# Mutating an antibody Fv against a Corynebacterium sugar phosphate isomerase/epimerase

Target sequence: MNIILSGTFTTRQDFFTLLGRAVWGVERSAPTNLDGMVDLIRESGLSSITVTGSWQVDTLDSERIEEVCDDLDVALKLNF

Starting Fv, numbered sequentially along each chain: VH: EVQLVESGGGLVQPGGSLRLSCAASGFTSKKAYMHWVRQAPGKGLEWVASIDMKDGGTSYADSVKGRFTISADTSKNTAYLQMNSLRAEDTAVYYCARQYRGVEGSGLRYWGQGTLVTVSS VL: DIQMTQSPSSLSASVGDRVTITCRASQSIGNYLAWYQQKPGKAPKLLIYSAIRLRSGVPSRFSGSRSGTDFTLTISSLQPEDFATYYCQQNYDYPTGPLTFGQGTKVEIK

Computed backbone of the complex, before any changes:
């Protein structure tokens, strides 16, 4: 499963919200933390995430999102 | 705490062989790109070889093709550099470096301390 | 192979100075460029990846920028611990193609 997210991402919750909508739909609550992101990836068989909008999430949260993707073998491309 | 530790450096005569090891510890993922980068005394950084720890794909700098072989034991989270037909110009500190496999543009995020290889008569 | 032309080869600066180091790629490499700091006797440290992304724990006085094939590392106010050699490096060939470093820029005390 490969997804593309577009938007302006200023917080990690902005990312989790769009990710949840793309994978779980609007009826299910989106992840609110990194553990929820892990659950989403494992449940969906997600293999890649591409961000085509603006990525402004702070450095530490960005690196933790990158680490989760690396740990779970999910390809990640962020647009700066 | 994550760590990369190189070993196997030393003094060797021209035409000789050495095997370097890079042991990774503390990493959750065993799937990475692993690289060897060398630095001759007083010189800059030179890429030597890379291996994809997931699928075993390798690549080499032209200066070492046919003489050096990078390999890995994924179960031990360890990469190796077999160096044959060594020349004086191979004298350098050899670093191993680890890069996230799936994160585009991630750079060489983790480095070992380096191991010195001296090729001299 | 992609050549990285780094300039200057060395510079002298005082604490508090704004320092700018440039790298030019011989072809388009997108944002696949990293910057490293190396102090004598130590391994390089990753400062910036994806051309503009600051690594966690790196002081905010460091920044990266890109204009086409020209890449810049800026230190807004040089500190005593910033005297080091800096290298750019391209990793455009995904996944493990040739990695090319610039020749380095030595930043020295004026």
């Amino acid at each position: 499963m490969n997804i593309i997210l577009s938007g302006t991402f200023t917080t990690r919750q902005d990312f989790f919200t769009l990710l949840g909508r793309a994978v779980w739909g609007v009826e299910r609550s989106a992840p609110t933390n990194l553990d929820g992101m892990v659950d989403l990836i494992r449940e969906s068989g997600l293999s890649s995430i591409t961000v085509t909008g603006s990525w402004q999430v702070d450095t530490l949260d960005s690196e933790r999102i990158e680490e989760v993707c690396d740990d779970l073998d999910v390809a990640l491309k962020l647009n700066f | 705490e994550v760590q990369l530790v190189e070993s196997g450096g030393g003094l060797v005569q021209p035409g000789g062989s050495l095997r370097l090891s890079c042991a990774a510890s503390g990493f959750t993922s065993k799937k990475a790109y692993m690289h060897w980068v060398r630095q001759a005394p007083g010189k800059g950084l030179e890429w030597v070889a890379s291996i994809d720890m997931k699928d075993g794909g390798t690549s080499y700098a032209d200066s070492v093709k046919g003489r050096f072989t990078i390999s890995a034991d994924t179960s031990k989270n360890t990469a190796y550099l077999q160096m044959n037909s060594l020349r004086a110009e191979d004298t350098a500190v050899y670093y191993c470096a680890r890069q996230y496999r799936g994160v585009e543009g991630s750079g060489l995020r983790y480095w070992g301390q380096g191991t010195l290889v001296t090729v001299s008569s | 192979d992609i050549q990285m032309t780094q300039s200057p080869s060395s510079l002298s600066a005082s604490v508090g100075d704004r320092v700018t180091i440039t790298c030019r790629a011989s072809q388009s490499i997108g944002n696949y460029l990293a910057w490293y700091q190396q102090k004598p006797g130590k391994a390089p440290k990753l400062l910036i990846y994806s051309a503009i992304r600051l690594r966690s724990g790196v002081p905010s006085r460091f920044s990266g920028s890109r204009s086409g094939t020209d890449f810049t590392l800026t230190i807004s106010s040089l500190q005593p611990e910033d005297f080091a050699t800096y290298y750019c490096q391209q990793n455009y060939d995904y996944p493990t193609g040739p990695l090319t470093f610039g020749q380095g820029t030595k930043v020295e005390i004026k």

Nothing was measured in the laboratory; all structures and effects on binding are model predictions.

## Heavy-chain G102→M

Heavy-chain G102, in CDR-H3, formed a backbone hydrogen bond with L76 in a target strand. With G102→M in place, the binder was predicted to outperform the starting Fv, and it became the working design.

Methionine kept that bond, added a backbone bond to target D70 and lay against D70, D73, V74 and A75. It probably filled space that glycine had left empty.

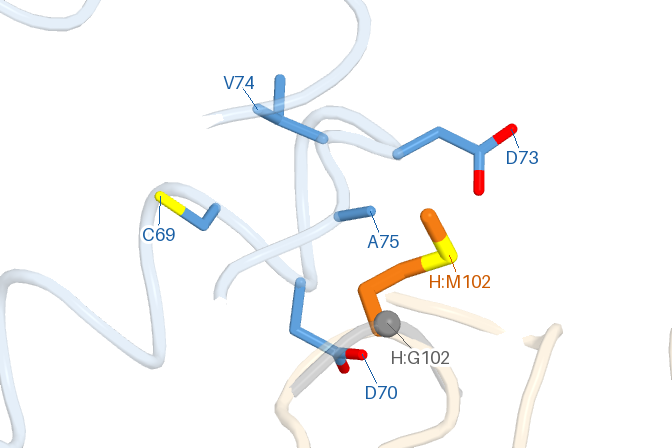
Heavy-chain G102→M near target D70, D73, V74 and A75, with the old side chain gray, the new one orange and target residues blue. Dashes in these pictures mark polar contacts in a single prediction; some don't hold up in repeat predictions, and the text doesn't count them.

## Heavy-chain R109→N; light-chain Y49→W, S50→G, S56→N

Heavy-chain R109 formed salt bridges with target E63 and E66. Light-chain Y49 hydrogen-bonded to target E66, S50 touched F80, and the S56 backbone bonded to E63. When these mutations entered the working design, predicted binding was greatly weakened.

The Fv could not be placed reliably. Disturbing several partners of the helical glutamates may have removed an anchor.

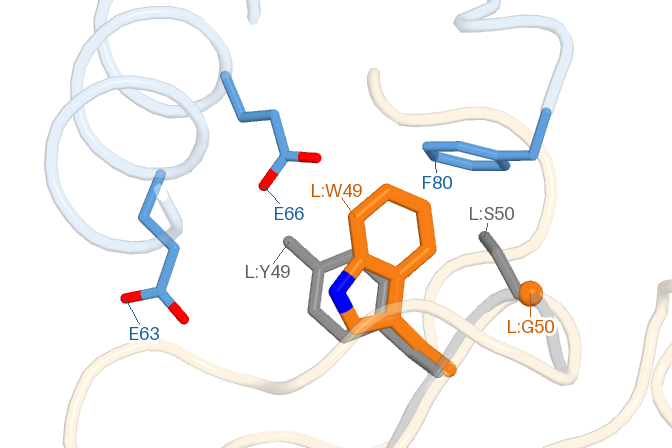
Light-chain Y49→W and S50→G, overlaid on the earlier pose near target E63, E66 and F80.

## Heavy-chain M102→N, V103→I

Heavy-chain M102 covered target D70 and D73 through A75, while V103 rested on E66. The double variant was predicted to bind better and became the working design.

Asparagine retained the backbone bonds and added hydrogen bonds to target D70 and D73, while isoleucine reached D70 and L76. An amide suits these carboxylates and a larger branched side chain offers more packing, so either may have helped.

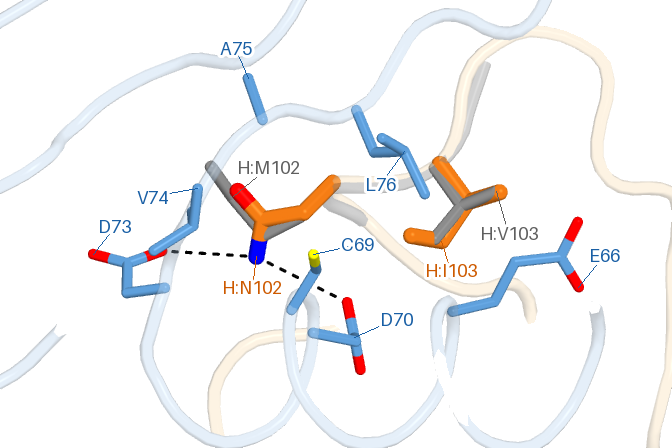
Heavy-chain M102→N and V103→I near target E66, D70, D73 and L76.

## Heavy-chain K54→R; light-chain R55→N

Heavy-chain K54, in CDR-H2, formed a salt bridge with target D73; light-chain R55 only grazed T59 and E63. Built from the working design, this variant was the weaker predicted binder.

Arginine preserved the D73 bridge, but light-chain N55 made no lasting contact, and target E63 lost its bonds to heavy-chain R109 and light-chain S56. Removing positive charge near that glutamate may have been the cost.

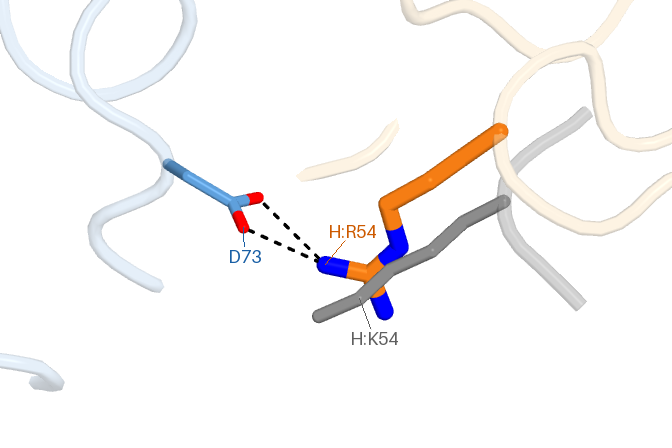
Heavy-chain K54→R beside target D73.

## Heavy-chain Y100→W, N102→S, E104→P; light-chain L54→A

Heavy-chain Y100 rested on target D70, N102 bonded to D70 and D73, and E104 paired with the L76 backbone and touched K77. Light-chain L54 was peripheral. With these mutations in place, the binder was predicted to underperform the working design.

Tryptophan spread over target E66, E67 and D70, but serine lost asparagine's side-chain bonds, and proline, lacking a backbone NH, lost the L76 pairing. Heavy-chain R109 also released target E66. These losses probably outweighed the added packing.

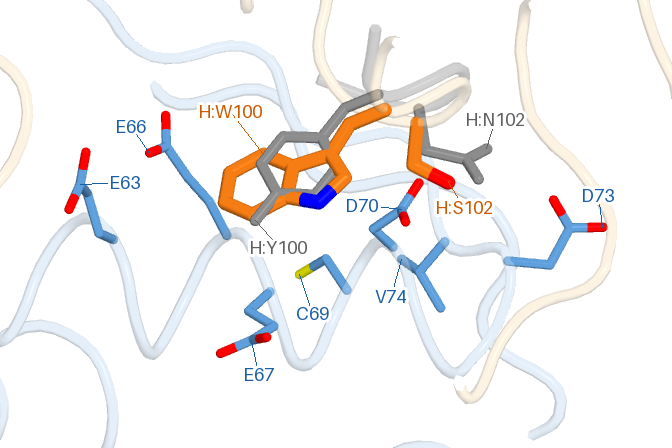
Heavy-chain N102→S and Y100→W near target E66, E67, D70 and D73.

## Heavy-chain S29→N, Y33→F, G105→P

Heavy-chain S29, in CDR-H1, brushed target D70 and D71; Y33 and G105 had no lasting contacts. Introducing these mutations left predicted binding essentially unchanged, and the working design stood.

N29 bonded to the target D70 backbone, and heavy-chain E104 gained backbone pairing with target L78. Losses, including the bridge from heavy-chain K54 to target D73, may have offset this.

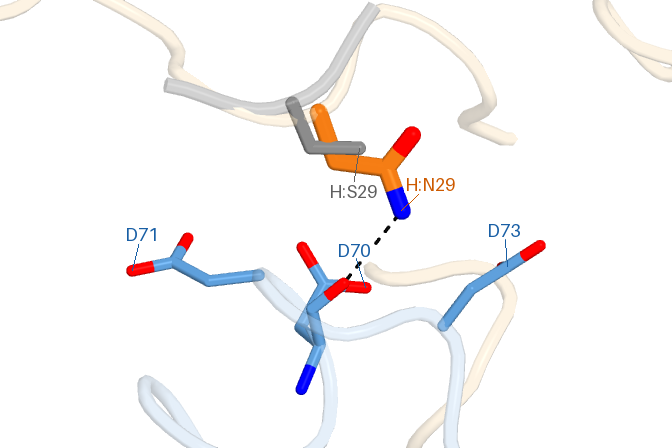
Heavy-chain S29→N near target D70, D71 and D73.

## Heavy-chain S29→N, K31→N; light-chain D93→N, P98→R

Heavy-chain S29 skimmed target D70 and D71, and K31 formed a salt bridge with D73. Neither light-chain residue engaged the target. This variant was predicted to bind better and became the working design.

Both heavy-chain asparagines hydrogen-bonded to target D73, and N29 also bonded to the D70 backbone, although heavy-chain E104 lost its L76 pairing. The amides may have fitted this acidic patch well. The light-chain mutations made no steady contact but added positive charge, which might also favor an acidic target.

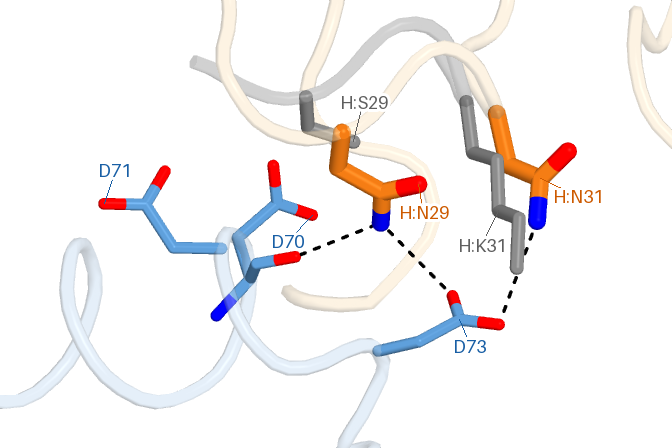
Heavy-chain S29→N and K31→N near target D70, D71 and D73.

## Heavy-chain K30→P, N31→K, N102→G, I103→V

Heavy-chain K30 had no steady partner, N31 bonded to target D73, N102 engaged D70 and D73 through L76, and I103 touched E66 and L76. Against the working design, this variant was by far the weaker predicted binder.

Lysine restored its salt bridge and valine kept isoleucine's partners, but glycine retained only the backbone bond to target L76. Emptying position 102 was a likely cause, though proline may also have distorted CDR-H1.

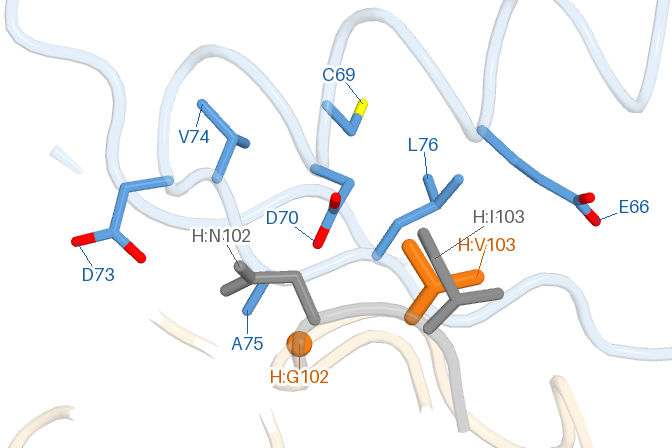
Heavy-chain N102→G and I103→V near target E66, D70, D73 and L76.

## Heavy-chain N31→R; light-chain Y49→N, L54→Q

Heavy-chain N31 bonded to target D73. Light-chain Y49, a framework residue, bonded to and lay against target E66, while L54 hardly reached the target. With these mutations, the binder was predicted to underperform the working design.

Arginine bridged to target D73 while heavy-chain K54 lost its own bridge, suggesting an exchange rather than a gain. Light-chain N49, probably too short, lost E66.

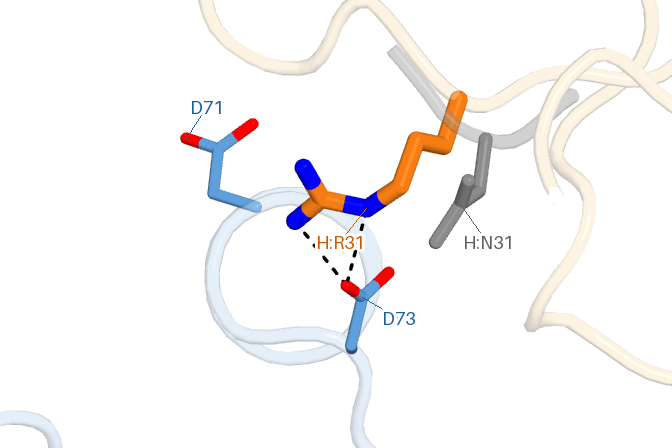
Heavy-chain N31→R near target D71 and D73.

## Heavy-chain D55→N; light-chain R53→M

Heavy-chain D55 had no lasting contact. Light-chain R53, in CDR-L2, formed a salt bridge with target E66 and touched F80. When both mutations entered the working design, predicted binding weakened.

Methionine settled against target W55, L78 and F80 but gave up the bridge, and heavy-chain N29 and N31 lost their bonds to target D73. The hydrophobic contact apparently did not repay these losses.

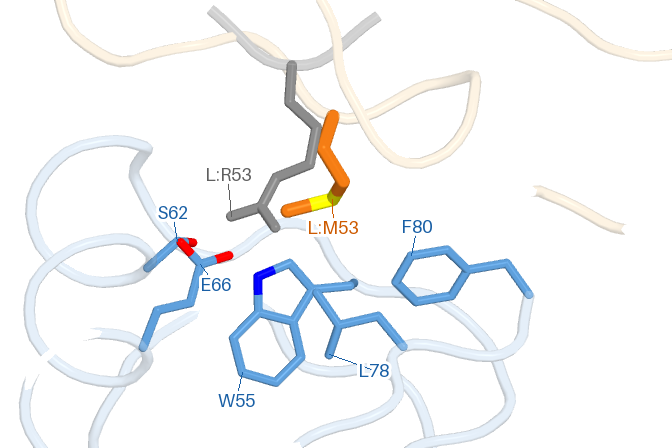
Light-chain R53→M near target W55, E66, L78 and F80.

## Heavy-chain Y100→F, E104→R, R109→Q; light-chain R53→K

Heavy-chain Y100 touched target D70, E104 grazed L76 and K77, and R109 bridged to E63. Light-chain R53 engaged target E66 and F80. This variant was predicted to bind far worse than the working design.

No dependable complex emerged. As with R109→N, neutralizing heavy-chain 109 accompanied a collapse, although other mutations were present both times.

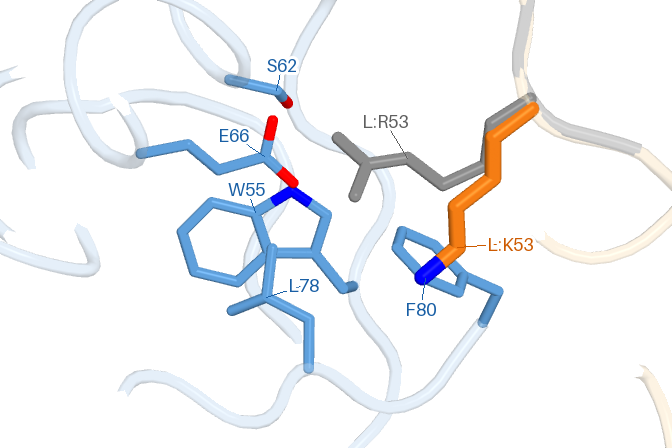
Light-chain R53→K, overlaid on the earlier pose near target W55, E66 and F80.

## Light-chain R53→M

Light-chain R53, which bridged to target E66 and touched F80, was now mutated alone. Compared with the working design, the variant was the weaker predicted binder.

Methionine contacted target W55 and F80, and the CDR-H1 contacts shifted. In this background, the salt bridge was probably worth more than the extra aromatic contact.

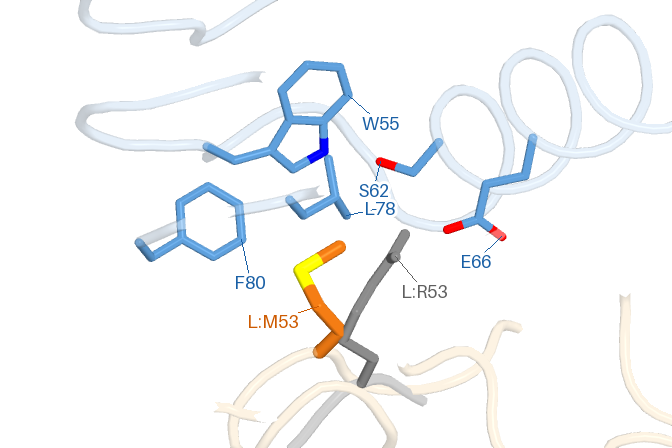
Light-chain R53→M near target W55, E66 and F80.

## Heavy-chain Y100→S, G105→P; light-chain R53→M

Heavy-chain Y100 rested on target D70, G105 had no steady partner, and light-chain R53 engaged E66 and F80. With these mutations in place, the binder was predicted to outperform the working design, which it replaced.

Serine hydrogen-bonded to target D70, proline lay against L78, and methionine met W55 and F80. Heavy-chain T28 and N29 gained bonds to target D71. Since R53→M alone had been unfavorable, the gain presumably required one or both heavy-chain mutations: a small hydroxyl suits an aspartate, and proline may have steadied CDR-H3 beside the target strand.

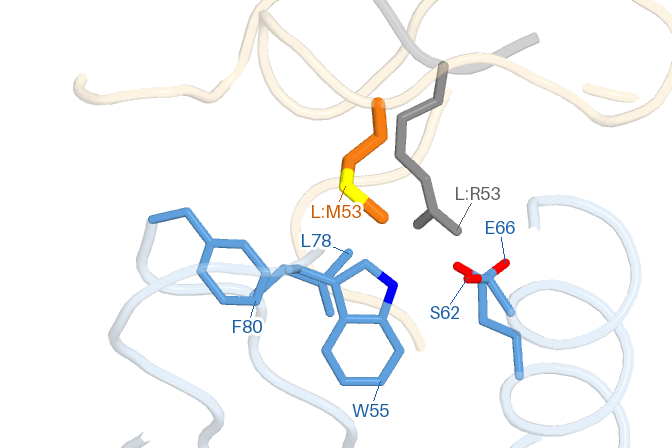
Light-chain R53→M beside target W55, L78 and F80.

## Heavy-chain N29→S, I103→V, E104→T

Heavy-chain N29 bonded to target D71, I103 touched E66, L76 and L78, and E104 paired with the L76 and L78 backbone. These mutations left predicted binding essentially unchanged and were not carried forward.

Serine bonded to the target D70 backbone instead, while valine and threonine kept their predecessors' contacts. Position 104 evidently worked mainly through its backbone.

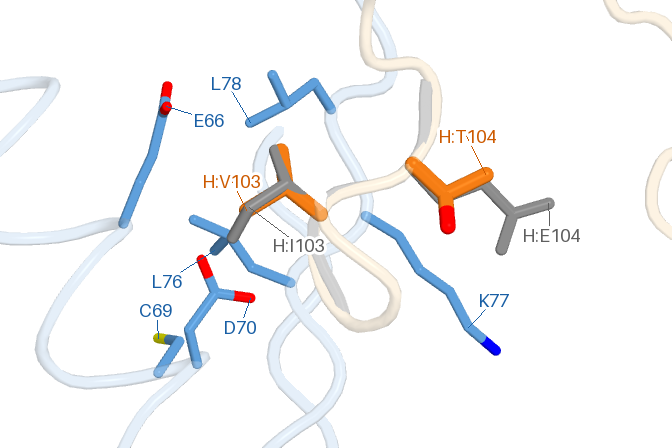
Heavy-chain I103→V and E104→T near target E66, L76, K77 and L78.

## Heavy-chain I103→V; light-chain N31→D, S50→R, R55→G

Heavy-chain I103 lay against target E66, L76 and L78. Light-chain N31 bonded to the target L78 backbone, S50 brushed L78, and R55 skimmed T59 and E63. This variant was predicted to bind far worse than the working design.

Its placement was too uncertain for contacts to explain the result. Valine had just been tolerated, so suspicion fell on the light-chain mutations.

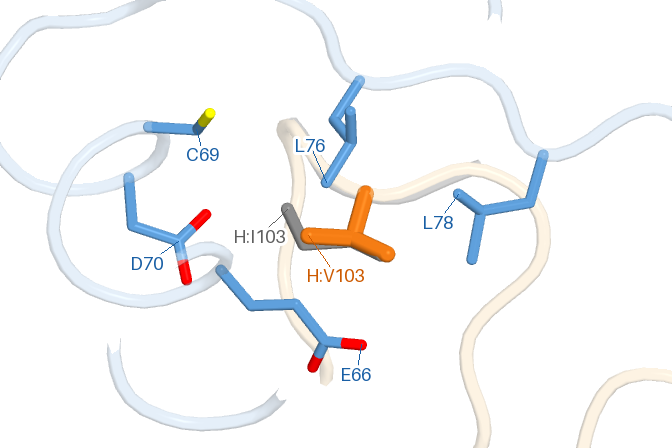
Heavy-chain I103→V near target E66, L76 and L78.

## Heavy-chain R101→Y, E104→P; light-chain L54→T, S56→Y

Heavy-chain R101 grazed target D70 and D73, and E104 paired with L76 and L78. Light-chain L54 brushed target T59, while S56 touched T59 and bonded to E63. Against the working design, this was a much weaker predicted binder.

No reliable arrangement was found. Proline may again have broken the strand pairing, though either tyrosine could have crowded the interface.

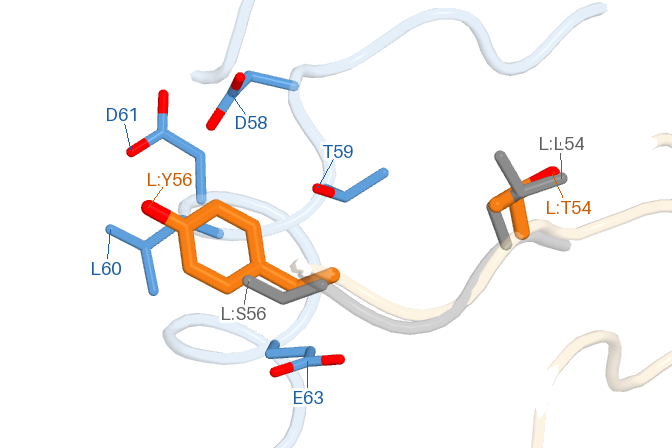
Light-chain S56→Y and L54→T, overlaid on the earlier pose near target T59, L60 and E63.

## What the predictions favor

The best design overall carried heavy-chain S29→N, K31→N, Y100→S, G102→N, V103→I and G105→P, with light-chain R53→M, D93→N and P98→R. It was predicted to bind far better than the starting Fv, with a confidently modelled interface.

Final sequence: VH: EVQLVESGGGLVQPGGSLRLSCAASGFTNKNAYMHWVRQAPGKGLEWVASIDMKDGGTSYADSVKGRFTISADTSKNTAYLQMNSLRAEDTAVYYCARQSRNIEPSGLRYWGQGTLVTVSS VL: DIQMTQSPSSLSASVGDRVTITCRASQSIGNYLAWYQQKPGKAPKLLIYSAIMLRSGVPSRFSGSRSGTDFTLTISSLQPEDFATYYCQQNYNYPTGRLTFGQGTKVEIK

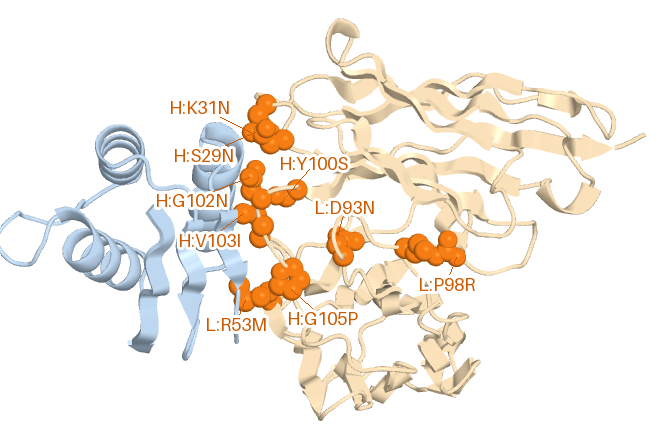
The final complex, with the target pale blue, the binder pale orange and side chains differing from the start as orange spheres.

Around target D70, D71 and D73, the predictions favored compact hydrogen-bonding side chains at heavy-chain 28, 29, 31, 100 and 102, supported by K54. Along target L76 to L78, they favored backbone pairing through heavy-chain 102 and 104, a branched hydrophobic residue at 103 and, in combination, proline at 105. At target E63 and E66, they favored keeping heavy-chain R109 and light-chain Y49 and S56. Methionine at light-chain 53 suited target W55 and F80 only alongside heavy-chain S100 and P105.

The predictions argued against glycine at heavy-chain 102, proline at 104, and replacing heavy-chain R109 or light-chain Y49, although these warnings came largely from designs with several mutations.